User: The target is a two-component response regulator from Erythrobacteraceae, possibly just one domain of it.

Target sequence: MKRIMVVDDEALVLFDLVMTVEDLGYEVFCDSISVPDALECLGDDCPDAALLDIDVGGTLVWPLARVLKERGCPIAFVSANGAHQELKGEFADAGFIDKPASSDQIGMTLERLLGTAQVEPQAIAARA

Starting minibinder sequence: SPEEMKREIRRLLDELLRYFAETGSEEMQYYARRFARMVKKATDAQIPKALRFLRRAAEQYLN

Structure prediction before any mutation:
Amino acid sequence: MKRIMVVDDEALVLFDLVMTVEDLGYEVFCDSISVPDALECLGDDCPDAALLDIDVGGTLVWPLARVLKERGCPIAFVSANGAHQELKGEFADAGFIDKPASSDQIGMTLERLLGTAQVEPQAIAARA
Amino acid sequence: SPEEMKREIRRLLDELLRYFAETGSEEMQYYARRFARMVKKATDAQIPKALRFLRRAAEQYLN
């Protein structure tokens, strides 16, 4: 079963993400309302994908996102603000969903992240 | 009990929806309405989790 990390400081958004991920048949690995709590829960582990708010209670998610990227965990950001320069550079390959996010957008994004990690990267490598 | 929890959910959700309408947060109105739809479909086993998240939301906004 694929394990998905979710982070958002807004409790209603976090609940929506958790329930949507579970309804799609994935396991929620660490549902956190803050970057420090998320880092503590993550420990040395690597989830199969992560859905991350960018501004988490006044703290930008970049330290957590960098750890996940270093571990090879595909990331999608779920945010009301897509204007961050990091999305054009350091995280240009990450997924992005504008808030408010529909269940369909979350589902399609997770399929790309998990399929890309399992299917699309393998298919690309096989062609190359 | 599940019935007591569902009644509290309805009360808190109505308060949050009123708050988000008064403050003009279309984003949070969307998430509150989705919360309502998810709870309507939720199993009794899921209701305690839903209430815990809703109480946290009420704490964030209605304090």

What is the site like?

Advisor: It centers on a target helix bearing hydrophobic L12, V13, L14, F15 and M19, with acidic E10, D16, E22 and D23 nearby and a loop around P100. The binder faces it mainly with helices 2 and 3. All structures and binding effects here come from computational models, not measurements.

User: Call the best design so far the parent sequence. Might a variant with K to M at position 49 be expected to bind more poorly?

Advisor: No; predicted binding is similar. K49, in helix 3, touches target F15 and forms a salt bridge with E22. Methionine trades these for contact with target V18, so the bridge seems dispensable. The parent sequence stays.

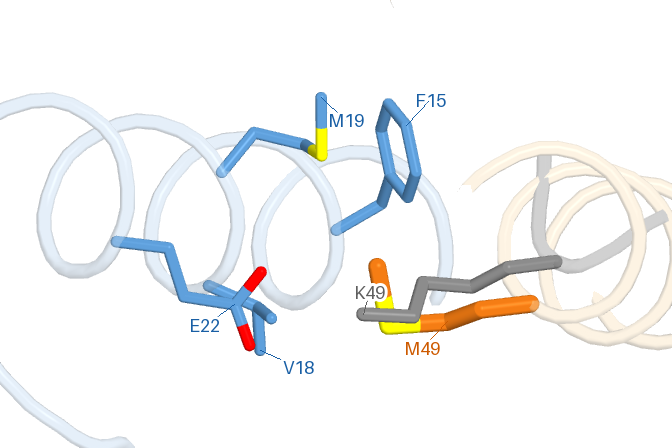
K to M at position 49 near target F15, V18 and E22, with the old side chain gray, the new one orange and target residues blue. Each close-up shows one of several predicted models, with close polar atoms joined by dashes; only those that persist from model to model count as bonds in the text.

User: If the parent sequence acquires A to I at position 57 and Y to N at 61, which way would binding move?

Advisor: Downward, most likely. In helix 3, isoleucine keeps alanine's contact with target L12 and adds A11, but the short asparagine loses tyrosine's hydrogen bond to target E10. Either change could be responsible, and neither is kept.

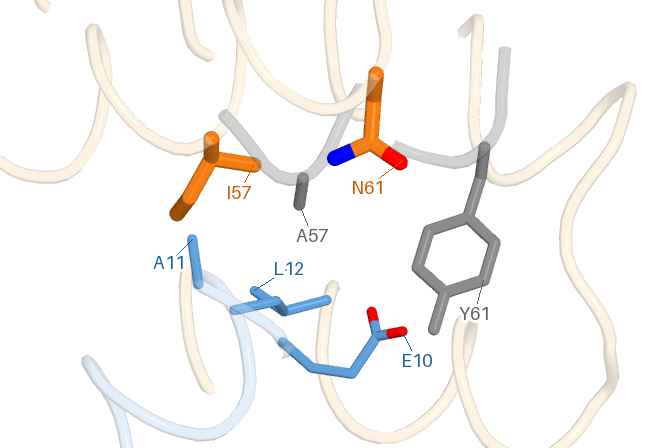
A to I at position 57 and Y to N at 61, near target E10, A11 and L12.

User: Imagine a variant differing only by F to L at position 35 and R to L at 56. How would its affinity compare?

Advisor: Lower, by prediction. Position 35, in helix 2, still meets target L12 and F15, and position 56, in helix 3, still meets A11. Elsewhere, binder E27 loses target K99 and binder M38 loses F15, hinting at a shifted fit. Both changes are dropped.

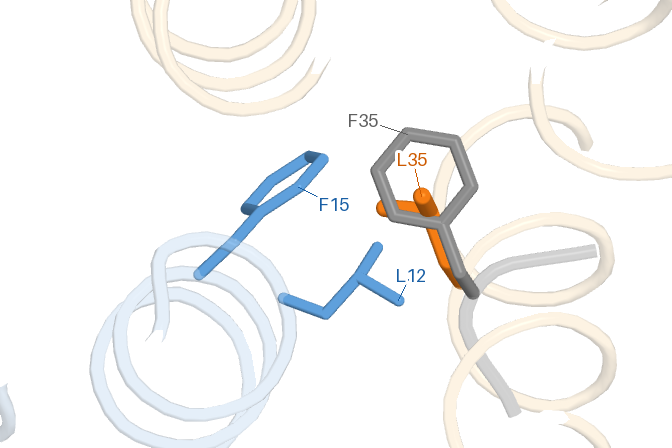
F to L at position 35, beside target L12 and F15.

User: Might A to V at position 50 weaken binding?

Advisor: Yes, poorer binding is expected. A50, in helix 3, rests against target F15. Valine only grazes that ring despite being larger, and binder A57 loses target L12. The branched side chain may disturb a close fit, so alanine stays.

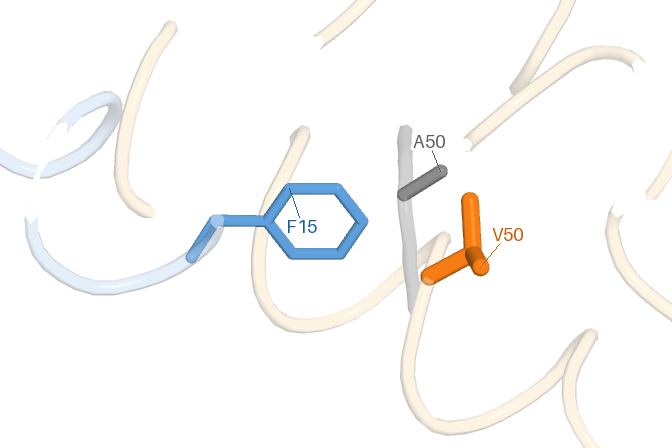
A to V at position 50, beside target F15.

User: Suppose that A to V change at position 50 comes with R to Y at 34. Where would binding go?

Advisor: Sharply downward, most likely. R34, in helix 2, forms a salt bridge with target D16 and hydrogen bonds to T20 and S103. Tyrosine merely leans on D16, while valine touches target F15. Since valine alone costs less, the lost polar network probably adds to the damage. Neither is kept.

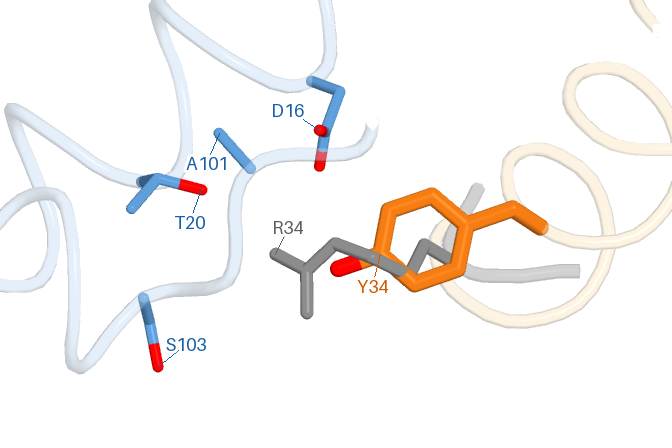
R to Y at position 34, near target D16, T20 and S103.

User: Picture only F to D at position 53. How would affinity compare?

Advisor: The predicted affinity is much lower. F53, in helix 3, covers target L14 and F15. Aspartate reaches only F15, and binder K49 loses its bridge to target E22. A small, charged group probably suits this hydrophobic patch poorly, so phenylalanine stays.

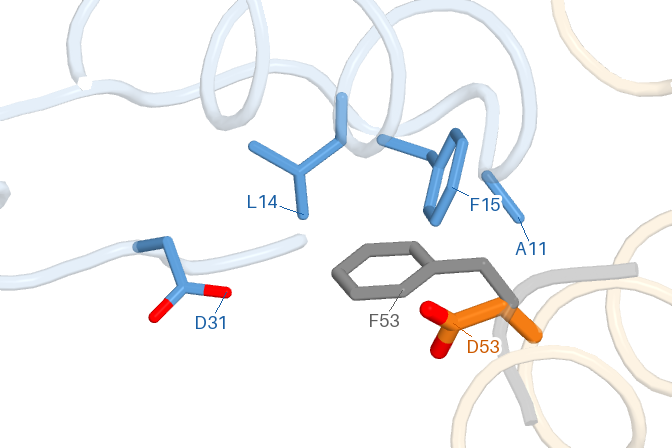
F to D at position 53, near target L14 and F15.

User: Would F to L at position 35, by itself, be expected to bind more poorly?

Advisor: Yes, far more poorly in the prediction, so it is dropped. Leucine touches target L12 and F15 just as phenylalanine does, though it may fill the space less fully. The contacts don't explain why this fares worse than the variant that also changes position 56.

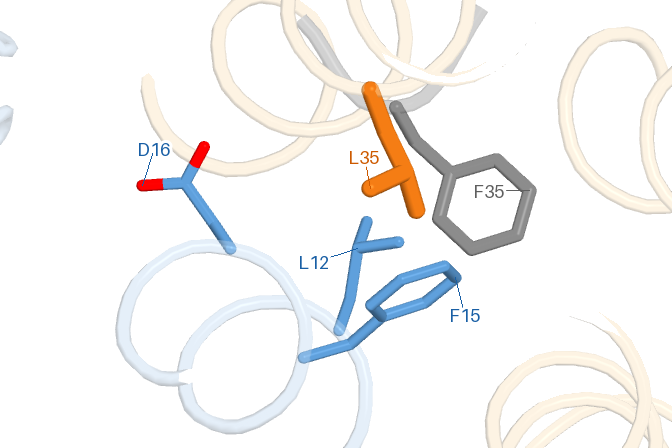
F to L at position 35, near target L12, F15 and D16.

User: If the parent sequence gains M to H at position 38, which way would binding move?

Advisor: Upward, most likely. M38, in helix 2, lies against target F15, D16 and M19. Histidine keeps F15 and M19 and hydrogen bonds to D16, while binder K41 gains a salt bridge with target D23. A ring with polar nitrogens plausibly suits this boundary between hydrophobic and acidic surface. This variant becomes the parent sequence.

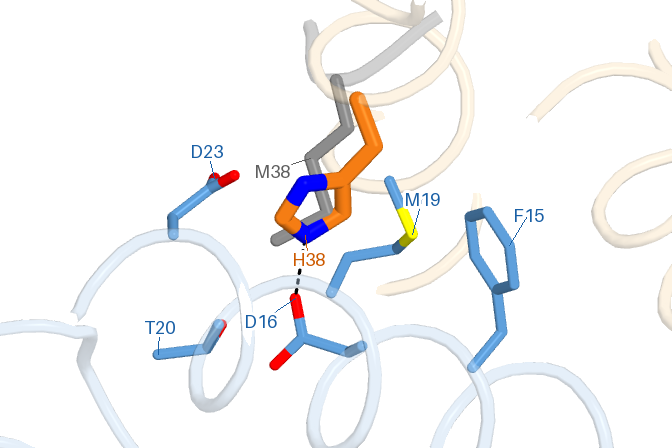
M to H at position 38, near target F15, D16, M19 and D23.

User: Imagine Y to L at position 31 with F to M at 53. How would affinity compare?

Advisor: Much lower, by prediction. Y31, in helix 2, touches target V13, D16 and P100 and hydrogen bonds to the A101 backbone. Leucine adds L12 but loses that loop, and binder R34 loses its bonds to target T20 and S103. Methionine keeps target L14 and F15 and adds V18. The lost loop contacts are a plausible but unisolated cause. Neither change is kept.

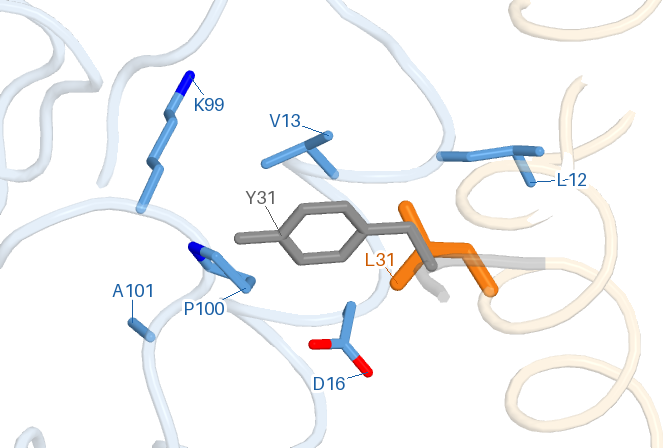
Y to L at position 31, near target V13, D16, P100 and A101.

User: Might Y to N at position 31 alone give poorer binding?

Advisor: Yes, much poorer binding is expected. Asparagine touches only target L12, giving up all of tyrosine's contacts. Polarity alone seems insufficient without the reach to span from the target's helix to its loop. Tyrosine stays.

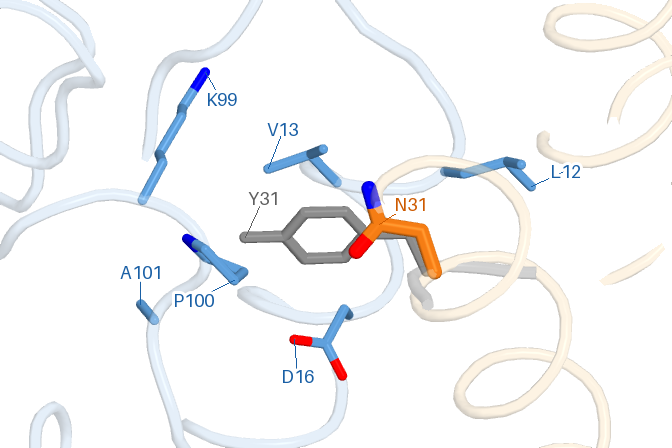
Y to N at position 31, near target L12, V13, P100 and A101.

User: Suppose the parent sequence acquires F to W at position 35 and K to H at 41. Where would binding go?

Advisor: Steeply downward, most likely. Tryptophan keeps target L12 and F15 and adds A11 and a hydrogen bond to the L12 backbone, but binder H38, A57 and Y61 each lose a contact. Histidine at 41, in helix 2, loses the bridge to target D23. Crowding, lost charge or both could explain it, and both changes are dropped.

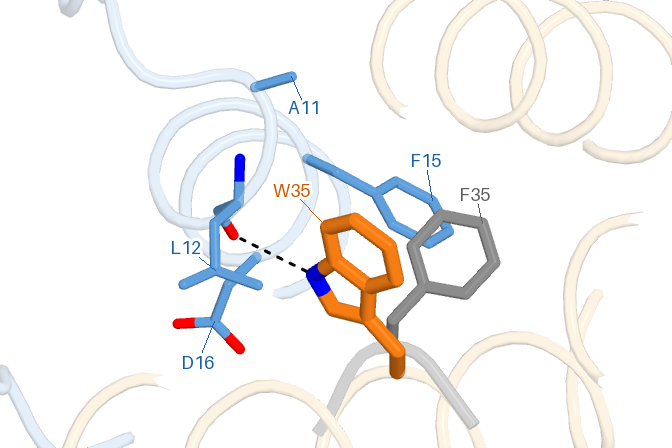
F to W at position 35, near target A11, L12 and F15.

User: Consider only K to R at position 41. How would affinity compare?

Advisor: Predicted affinity is roughly unchanged. Arginine preserves the salt bridge with target D23, suggesting that either long, positive side chain serves. The parent sequence keeps lysine.

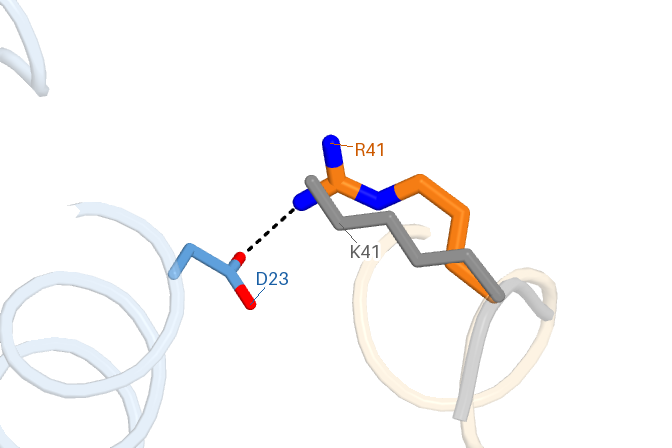
K to R at position 41, beside target D23.

User: Might Y to Q at position 31 with F to L at 53 bind more poorly?

Advisor: Yes, far poorer binding is expected. Glutamine touches target L12 and V13 but misses D16, P100 and A101, while leucine keeps F15 and loses L14. Losing either aromatic ring could matter, and neither change is kept.

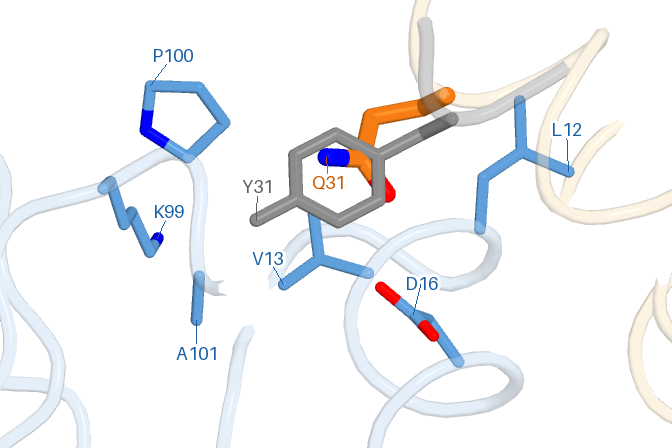
Y to Q at position 31, near target L12, V13, P100 and A101.

User: With K to R at position 49 and Y to K at 61, which way would binding move?

Advisor: Upward, most likely. Arginine retains the bridge to target E22, and lysine replaces tyrosine's hydrogen bond to target E10 with a salt bridge. Binder M28 also gains target E10, and binder Y31 gains L12. Extra positive charge plausibly suits this acidic edge, though neither change is tested alone. Both enter the parent sequence.

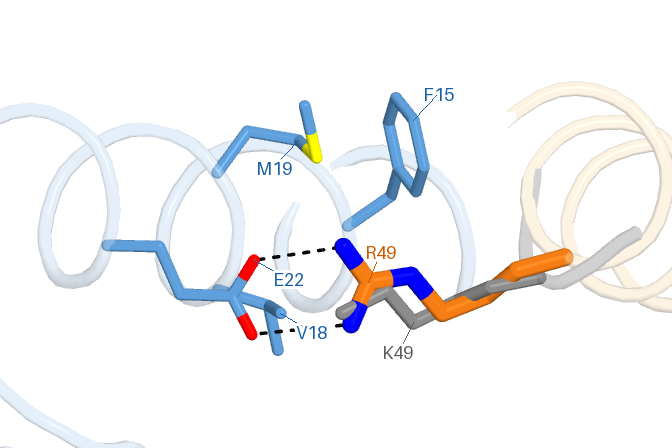
K to R at position 49, near target F15, V18 and E22.

User: Imagine H to M at position 38 with K to Y at 61. How would affinity compare?

Advisor: Lower, by prediction. Methionine touches target F15, D16 and M19 without the hydrogen bond to D16, and tyrosine swaps the salt bridge with target E10 for a hydrogen bond. This fits the earlier gains without separating the two effects. H38 and K61 stay.

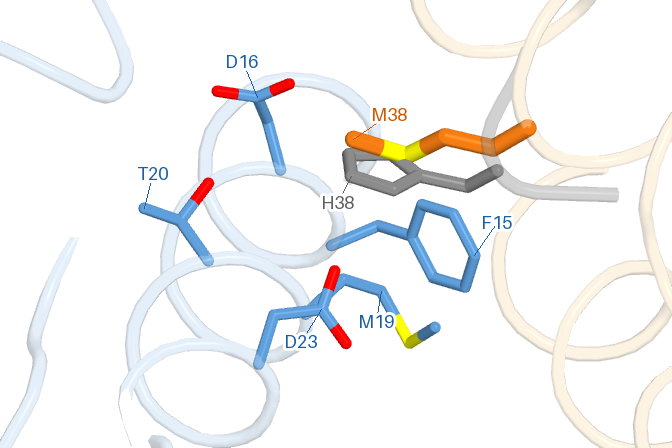
H to M at position 38, near target F15, D16 and M19.

User: Might R to F at position 34 with R to S at 56 weaken binding?

Advisor: Yes, a large loss is expected. Phenylalanine touches target F15, D16 and M19 but cannot make arginine's salt bridge or hydrogen bonds. Serine only brushes target A11 and I33, and binder E27 and Y30 lose the target loop around P100. Blame may be shared, and both arginines stay.

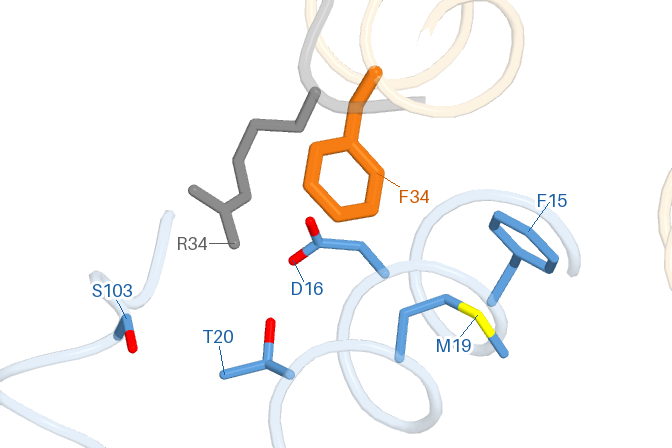
R to F at position 34, near target D16, M19, T20 and S103.

User: If the parent sequence acquires R to L at position 34 and Q to G at 60, where would binding go?

Advisor: Downward, most likely. Leucine scarcely reaches target D16 and loses arginine's polar network. Glycine, in helix 3, loses glutamine's hydrogen bonds to the backbone of target D9 and A11, and may loosen the helix. Their effects can't be separated, and neither is kept.

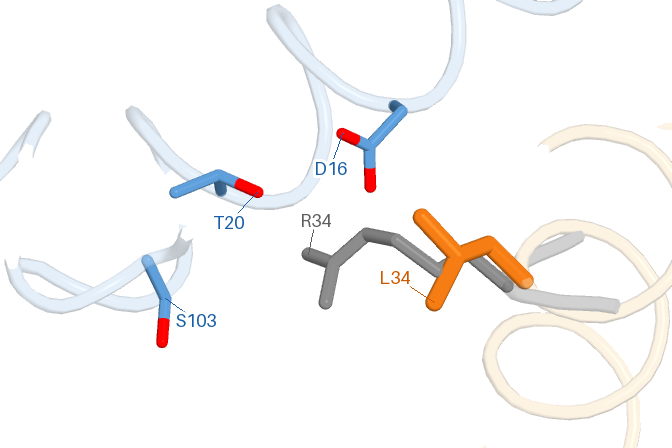
R to L at position 34, near target D16, T20 and S103.

User: Which design is best overall?

Advisor: The one with M to H at position 38, K to R at 49 and Y to K at 61. It is predicted to bind far better than the start, with a confidently modelled interface.

Final sequence: SPEEMKREIRRLLDELLRYFAETGSEEMQYYARRFARHVKKATDAQIPRALRFLRRAAEQKLN

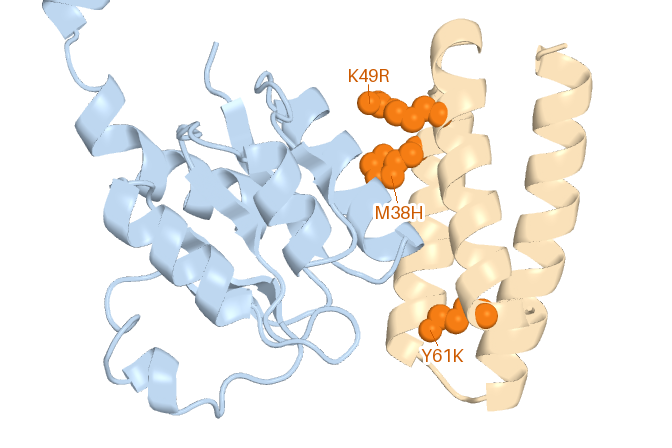
The final complex, with the target pale blue, the binder pale orange and side chains that differ from the start as orange spheres.

User: What does this target want from a binder?

Advisor: The predictions favor an aromatic core: binder F35 against target L12 and F15, F53 over L14 and F15, and Y31 reaching across to P100 and A101. A small alanine at position 50 suits the fit beside target F15.

Around that core, they favor polar partners for the target's acids: histidine at 38 for D16, lysine or arginine at 41 for D23 and, on evidence from paired changes, arginine at 34 for D16 and lysine at 61 for E10. Position 49 appears more tolerant, with arginine facing target E22 in the best design.

They argue against shrinking the aromatic side chains, putting negative charge at 53, branching at 50, or trading arginine's polar network at 34 for hydrophobic contact.